Substitutions in a minibinder designed against EthR

The starting design was a helical minibinder of 82 residues, set against the HTH-type transcriptional regulator EthR from Actinomycetes, mainly through its third and fourth helices.

EthR sequence: MSVTISESQERARANRKDAGGTRREQLLRAAAECFDDLGYAATTVELIAARAQTSRPTFYAYFRSKDEILLALVDRVGTELESAQMLDGIDTEEPREVIAATMRAYADAVFANGGLVALFDAMAPVRDDVAEIWGRTTRRTHRRYTAYLEALAPETVDLCLEPAALVTILNDTIHHGAKRVARDSPAARERFVADQIRVAERLIGF

Starting binder: MKELIERLAKAKSSEEMQKVILEYLKEQGIEKKTALSPIFSVLMQKLDYMEDNGDDSEEDKKVVKRIKELHKEVLREKLKRR

A model of the two together, with the target as the first chain:
């Protein structure tokens, strides 16, 4: 048997997930709350551990540093935004309905992350490690939406711009608009999403 | 993904490619009634993989082209029935 301590720890982490919510997940959630409330610079490992109702030694069992948990969270949030365009269980294949559902899901994913999306947008220009992970999300969401519109044109839609250029506009407006209204009332958020979808339908040319 | 791409490379028709994709998902515990959304998902995953790993082989390009053509064909057929 040649299992290392590191490999044993990794298996233990997976098994604890089955035991009713992982300690790792609790720490990620606590870090998200701390970063949202205090920003990155003011957040400490001690504060994250306290928010998770645990200790610094326990934190270090899962993450080597504040930077490591930050990057794990950047990846997690980016994955949530990307997954919003993968509507599992959706039966509709009508393009208009697909576009509306994915735009709504994307905005909802931004809303669900509070100020973290804005934080990571602000960090990426000055932190290469954040930019690398966060940039993948931007590129993947852009490529996916562009490819979808390319498959529809010209038979199904009358695009007003080249597909990639139109997607840049649509992605920028939904992304930044959702950040702007993220802390507004549910009614205001719904109005933003509905308006964004209406505009997108006009620009895509259904 | 690599296994799925190899199966798709062997498929000789659009119908075979759709069957391959649906069977692959069923092996993963995911049952879908139609191939349309799965085809697009597979295309996106392959493109993401190629970008992330710098893979640009001629075989990969041919498979991507075939999946794109499959997606467009199935989409057109679905929309004709409206």
């Amino acid at each position: 048997m040649s299992v290392t301590i590191s490999e044993s720890q990794e298996r233990a982490r997976a098994n604890r997930k089955d035991a009713g919510g992982t300690r790792r997940e609790q720490l990620l959630r606590a870090a998200a709350e701390c970063f949202d409330d205090l920003g990155y610079a003011a957040t400490t490992v001690e504060l994250i551990a306290a928010r998770a109702q645990t200790s610094r030694p326990t934190f270090y069992a899962y993450f080597r540093s504040k930077d490591e948990i930050l990057l794990a969270l950047v990846d997690r949030v980016g994955t949530e935004l990307e997954s919003a365009q993968m509507l599992d269980g959706i039966d509709t294949e009508e393009p208009r309905e697909v576009i509306a559902a994915t735009m709504r899901a994307y905005a909802d994913a931004v809303f669900a992350n509070g100020g973290l999306v804005a934080l990571f947008d602000a960090m990426a220009p000055v932190r290469d490690d954040v930019a690398e992970i966060w940039g993948r999300t931007t590129r993947r969401t852009h490529r996916r939406y562009t490819a979808y519109l390319e498959a529809l044109a010209p038979e199904t839609v009358d695009l007003c711009l080249e597909p990639a250029a139109l997607v840049t506009i649509l992605n920028d407006t939904i992304h930044h608009g959702a950040k702007r209204v993220a802390r507004d009332s549910p009614a205001a958020r719904e109005r933003f999403v509905a308006d964004q979808i209406r505009v997108a339908e006009r620009l895509i040319g259904f | 993904m690599k296994e799925l791409i190899e199966r798709l490379a062997k498929a000789k028709s659009s119908e075979e490619m759709q069957k391959v994709i649906l069977e692959y998902l069923k092996e993963q515990g995911i049952e879908k009634k139609t191939a349309l959304s799965p085809i697009f998902s597979v295309l996106m995953q392959k493109l993401d993989y190629m970008e992330d790993n710098g893979d640009d082989s001629e075989e990969d390009k041919k498979v991507v082209k075939r999946i794109k053509e499959l997606h467009k064909e199935v989409l057109r057929e679905k929309l004709k029935r409206r």

On the binder's helix 3, Phe40, Met44 and Leu47 lay along the EthR helix carrying Arg143, Arg144, Ala147 and Tyr148, while Asp48, Glu51 and Asp52 paired with the target's Arg139, Arg140 and Arg143. Helix 4 covered the target's Ala151 and Leu152, and basic residues toward the binder's C-terminus met EthR's Glu93, Glu94 and Glu155.

All structures and binding changes here were computed, not measured, with each outcome reflecting how a predictive model rated the interface. Every candidate carried one substitution in the binder and was compared with the template, the best design up to that point.

The L47F candidate scored far below the template. Leu47 had rested against EthR's Arg143, and with phenylalanine the complex could not be modelled reliably. A rigid ring may be too bulky beside an arginine that also formed salt bridges with the binder.

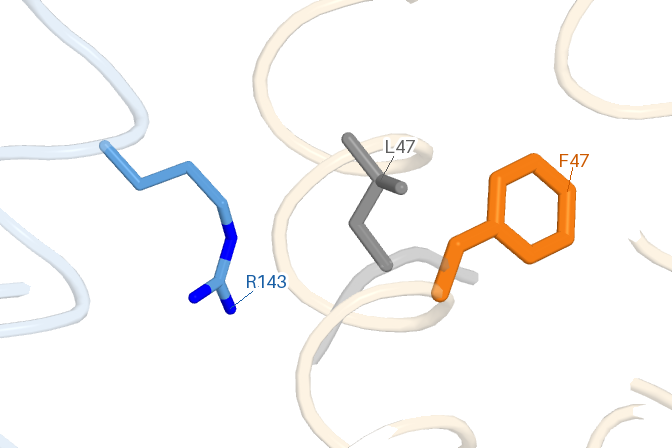
L47F overlaid on the template's pose near EthR's Arg143, with the old side chain gray, the new one orange and target residues blue. The close-ups each come from a single predicted structure, whose polar contacts are dashed; only those that persist from model to model count as bonds in the text.

S41P was predicted to weaken binding. Ser41 had no consistent contact with the target, so no lost interaction explained why the pose became uncertain. Proline lacks a backbone NH and probably disturbed helix 3.

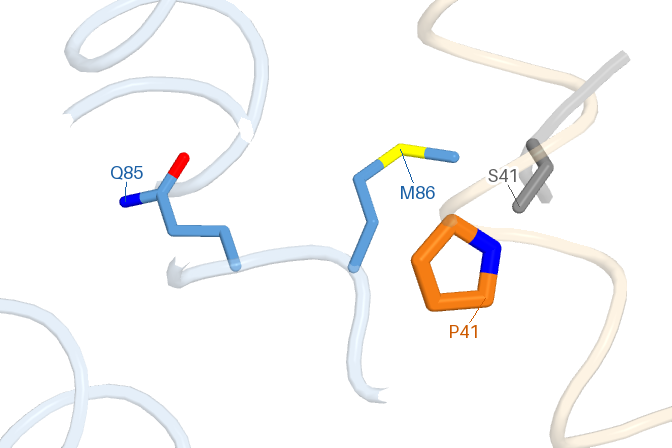
S41P overlaid on the template's pose, with EthR's Gln85 and Met86.

R82I also scored below the template. The binder's terminal arginine had lain against EthR's Glu94 and formed a salt bridge with it. Isoleucine cannot pair with a carboxylate, which may be why no dependable pose emerged.

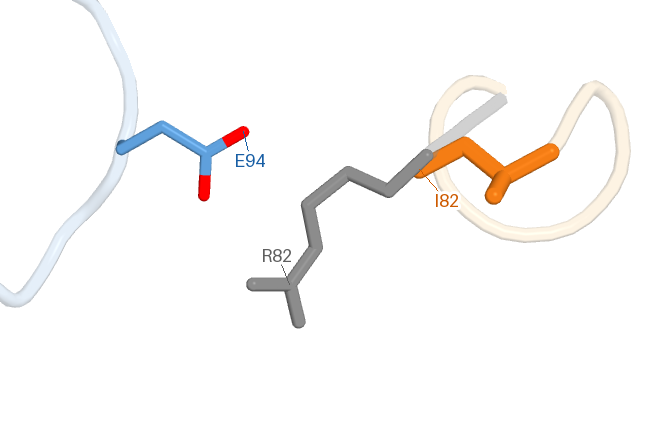
R82I beside EthR's Glu94.

With K78F, predicted binding weakened sharply. Lys78 on helix 4 had been paired with the target's Glu93, and the candidate's placement was unresolved. An uncharged ring seemed a poor partner for this acidic loop.

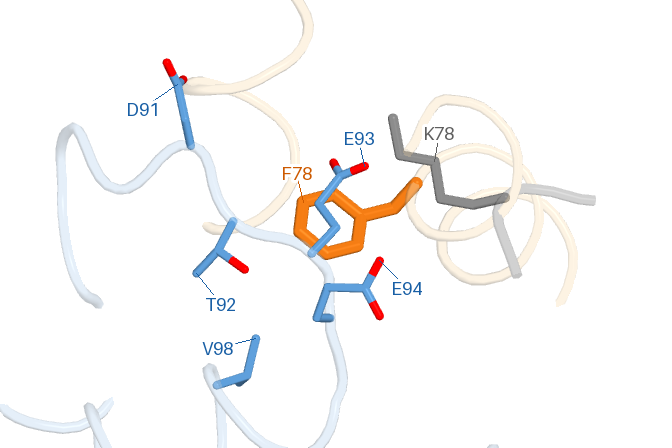
K78F overlaid on the template's pose, near EthR's Asp91, Thr92, Glu93 and Glu94.

M44W scored about level with the template and was not kept. Met44 had touched EthR's Arg144 and Ala147, whereas tryptophan lay against Gln85, Met86 and Arg144 in a shifted pose. The binder's Asp48 traded Arg143 for Arg144, Asp56 picked up Arg143, and Lys68 reached Ala147. Meanwhile, Thr34 lost its hydrogen bond to the target's Glu93 and Phe40 left Arg144. Gains and losses apparently cancelled.

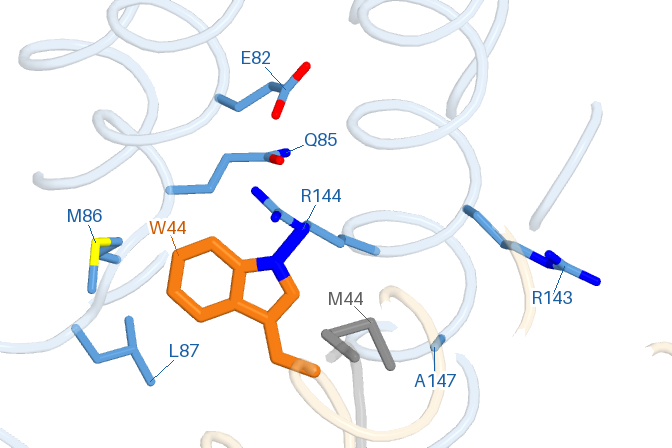
M44W among EthR's Gln85, Met86, Leu87, Arg144 and Ala147.

L36N fell well below the template. Leu36, early in helix 3, had leaned on the target's Glu93, and the model could not settle the asparagine candidate on EthR. The shorter, polar side chain presumably offered too little nonpolar surface there.

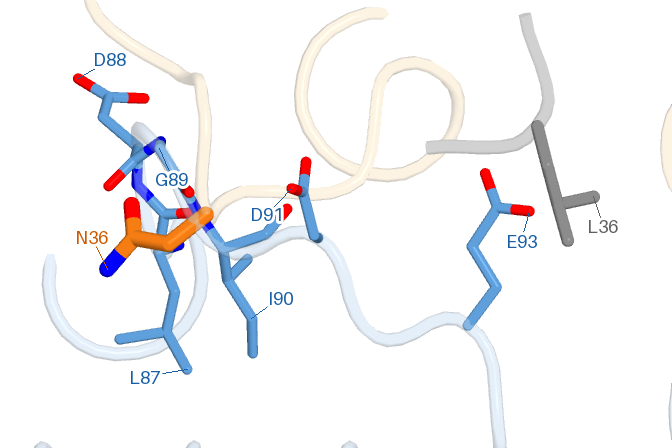
L36N overlaid on the template's pose, beside the EthR loop from Leu87 to Glu93.

For L75F, the prediction was weaker binding. Leu75 had sat on EthR's Ala151 and Leu152, and its replacement left the pose in doubt. Both side chains are hydrophobic, so shape was the likelier problem.

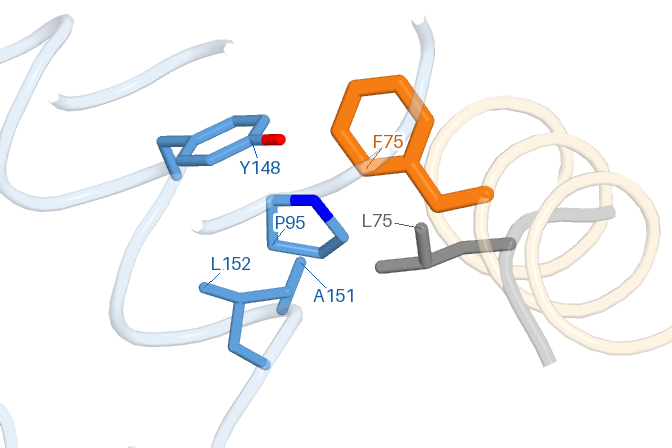
L75F overlaid on the template's pose, with EthR's Pro95, Tyr148, Ala151 and Leu152.

One helical turn along, L79F scored far below the template. Leu79 had contacted the target's Thr156, while the phenylalanine candidate gave no trustworthy arrangement. The ring may have crowded the fit of helix 4.

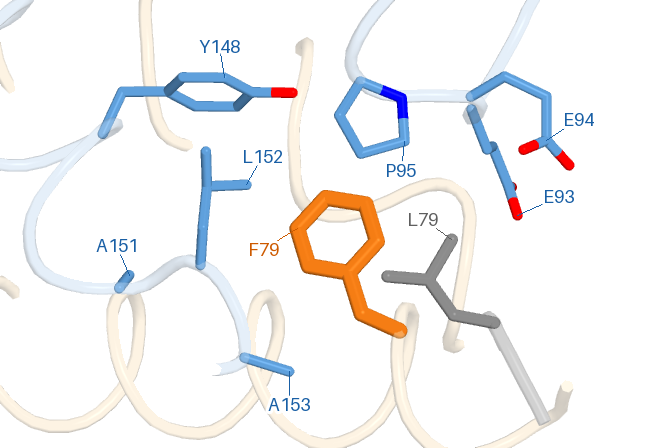
L79F near EthR's Glu94, Pro95, Leu152 and Ala153.

E51V was predicted to weaken binding greatly. Glu51 had bridged two EthR arginines, Arg139 and Arg143, and without it no convincing pose was found. Valine removes the charge and is a poorer helix former, and either could have contributed.

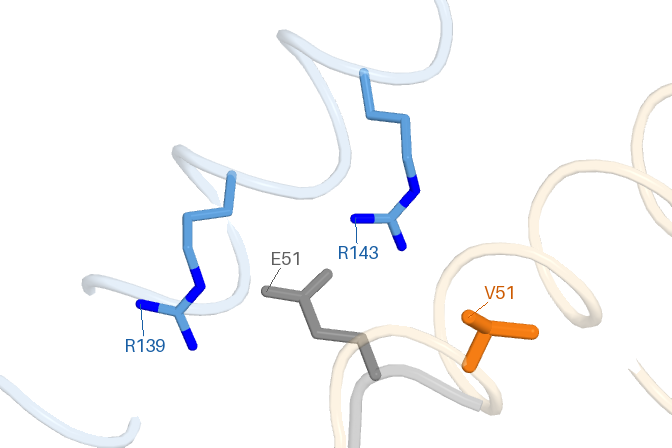
E51V overlaid on the template's pose, facing EthR's Arg139 and Arg143.

A35P scored above the template and took its place. Ala35, in the loop before helix 3, had made no lasting contact, and proline only grazed EthR's Glu93. The pose moved, however, bringing the binder's Thr34 against Glu93, Leu43 against Ala147 and Met44 against Met86. Phe40 came away from the target's Arg144 and Ala147, and Asp48 lost its salt bridge to Arg143. Proline probably helped indirectly, by stiffening the entry to the helix.

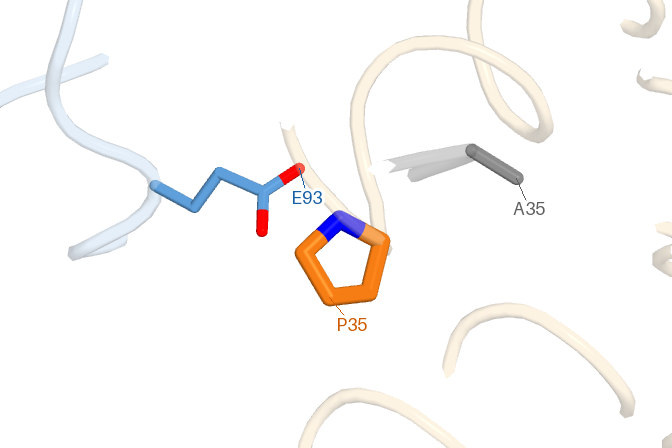
A35P beside EthR's Glu93.

On this new template, L22N brought a large predicted loss of binding. Leu22 in helix 2 had no regular contact with EthR, so the interface did not explain why the pose became unreliable. Asparagine may have loosened the binder's own hydrophobic packing.

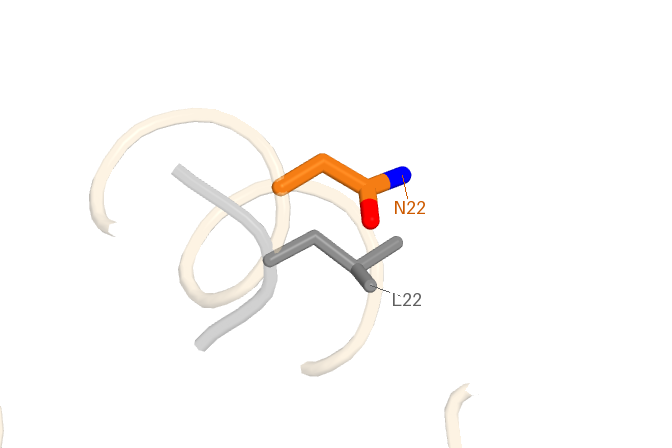
L22N overlaid on the template's pose, with no target residue close enough to draw.

F40V was predicted to strengthen binding greatly, and the candidate became the template, carrying Pro35 forward. Phe40 had by then been touching only EthR's Tyr148. Valine kept that contact and added Leu87 and Asp88. The smaller side chain likely let helix 3 settle closer to the target's loop.

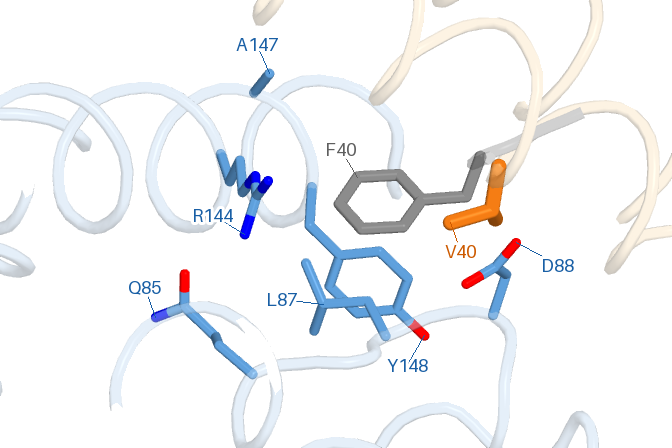
F40V with EthR's Leu87, Asp88, Arg144, Ala147 and Tyr148.

Q45M scored far below this template. Neither glutamine nor methionine engaged the target consistently, yet over on helix 4, Leu75 lost EthR's Pro95 and Arg76 lost Ala153. The effect looked indirect, and the contacts did not reveal how it arose.

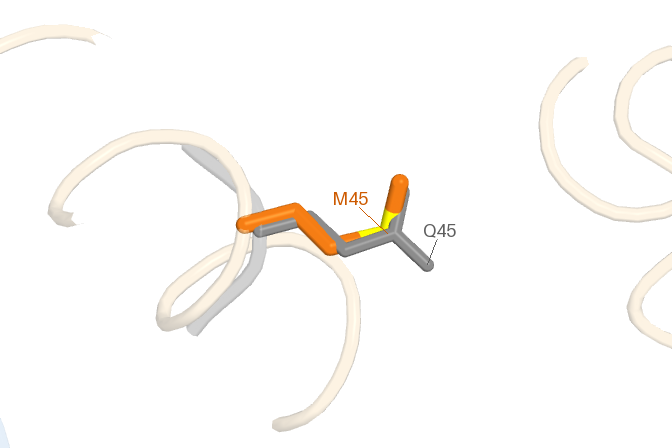
Q45M, with no target residue near enough to show.

L22N, now made alongside both Pro35 and Val40, was again predicted to weaken binding, though less severely. Neither residue at position 22 held a contact with EthR, which again suggested a role within the binder's fold.

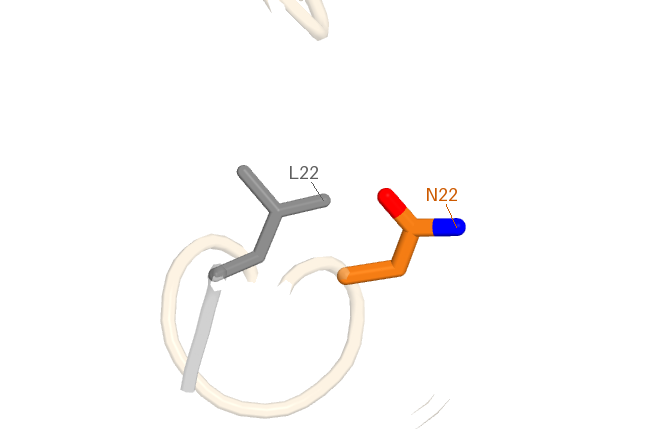
L22N with the template binder overlaid on the candidate's pose, and no target residue within drawing range.

The score for M50I dropped far below the template's. Met50 had only brushed the target's Arg143, too little to explain the uncertain pose that followed. Isoleucine, branched next to the backbone, may have fitted helix 3 poorly.

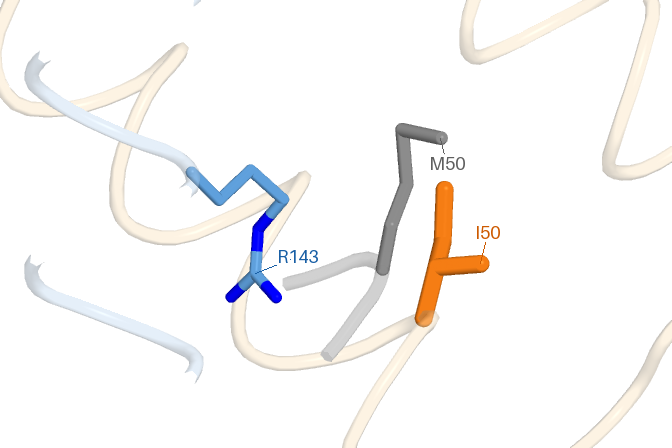
M50I near EthR's Arg143.

S37P weakened predicted binding by a wide margin. Ser37 had hydrogen-bonded through its backbone to EthR's Glu93, and the proline candidate could not be placed with confidence. Proline has no amide hydrogen to give a carboxylate, so it probably removed that anchor.

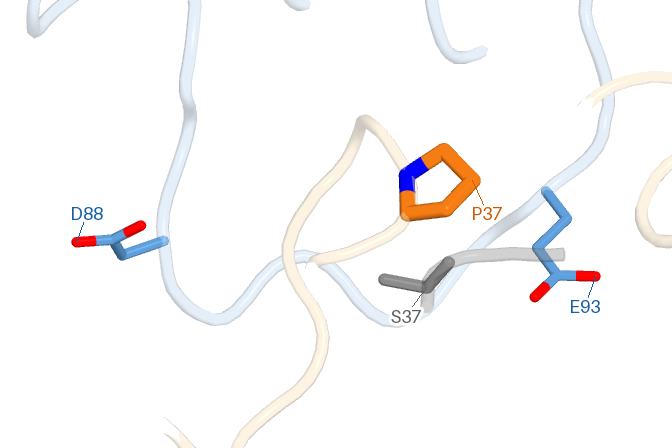
S37P beside EthR's Asp88 and Glu93.

H71W came in far below the template. His71 had lain against the target's Ala151 and hydrogen-bonded to its backbone. Tryptophan spread over Tyr148, Ala151 and Leu152 but lacked that bond. The binder's Thr34 and Ser37 also lost their hydrogen bonds to Glu93, and Lys68 no longer packed against Glu150. The larger ring seemed to buy local contact at the expense of the wider fit.

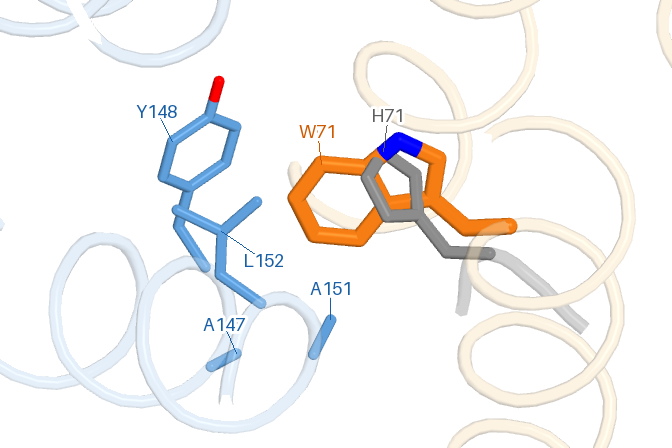
H71W with EthR's Ala147, Tyr148, Ala151 and Leu152.

The best design overall combined A35P and F40V. It scored far above the starting design, and its interface was predicted with confidence.

Final binder: MKELIERLAKAKSSEEMQKVILEYLKEQGIEKKTPLSPIVSVLMQKLDYMEDNGDDSEEDKKVVKRIKELHKEVLREKLKRR

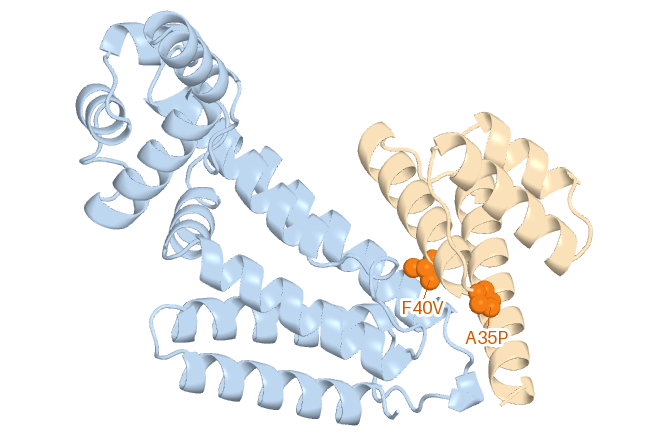
The whole final complex, with EthR pale blue, the binder pale orange and the side chains that differ from the start as orange spheres.

Taken together, the predictions favored a nonpolar center built from modest side chains. The binder's Val40 sat against EthR's Leu87, Asp88 and Tyr148, Leu43 against Ala147, Met44 against Leu87 and Arg144, and Leu75 against Pro95 and Leu152. His71 added a hydrogen bond to the backbone of the target's Ala151. Larger aromatic residues scored lower at binder positions 47, 71, 75 and 79 and gained nothing at 44.

Around that center, the predictions favored complementary charge. The binder's Asp48, Glu51, Asp52 and Asp56 met the target's Arg139, Arg140, Arg143 and Arg144, while Lys68, Arg76 and Arg82 paired with Glu150, Glu155 and Glu94, respectively. Hydrophobic replacements for the binder's Glu51, Lys78 and Arg82 all scored lower.

The start of helix 3 was best kept as a hydrogen-bonding site for EthR's acidic loop. The binder's Thr34 and the backbones of Leu36 and Ser37 held Glu93, while Lys32 and Ser41 held Asp88. Proline was favored just before the helix, at 35, but not within it, at 37 or 41. The predictions also favored keeping Leu36 at this site and leaving Leu22, Gln45 and Met50 alone despite their scant contact with EthR, although only one replacement was tried for each.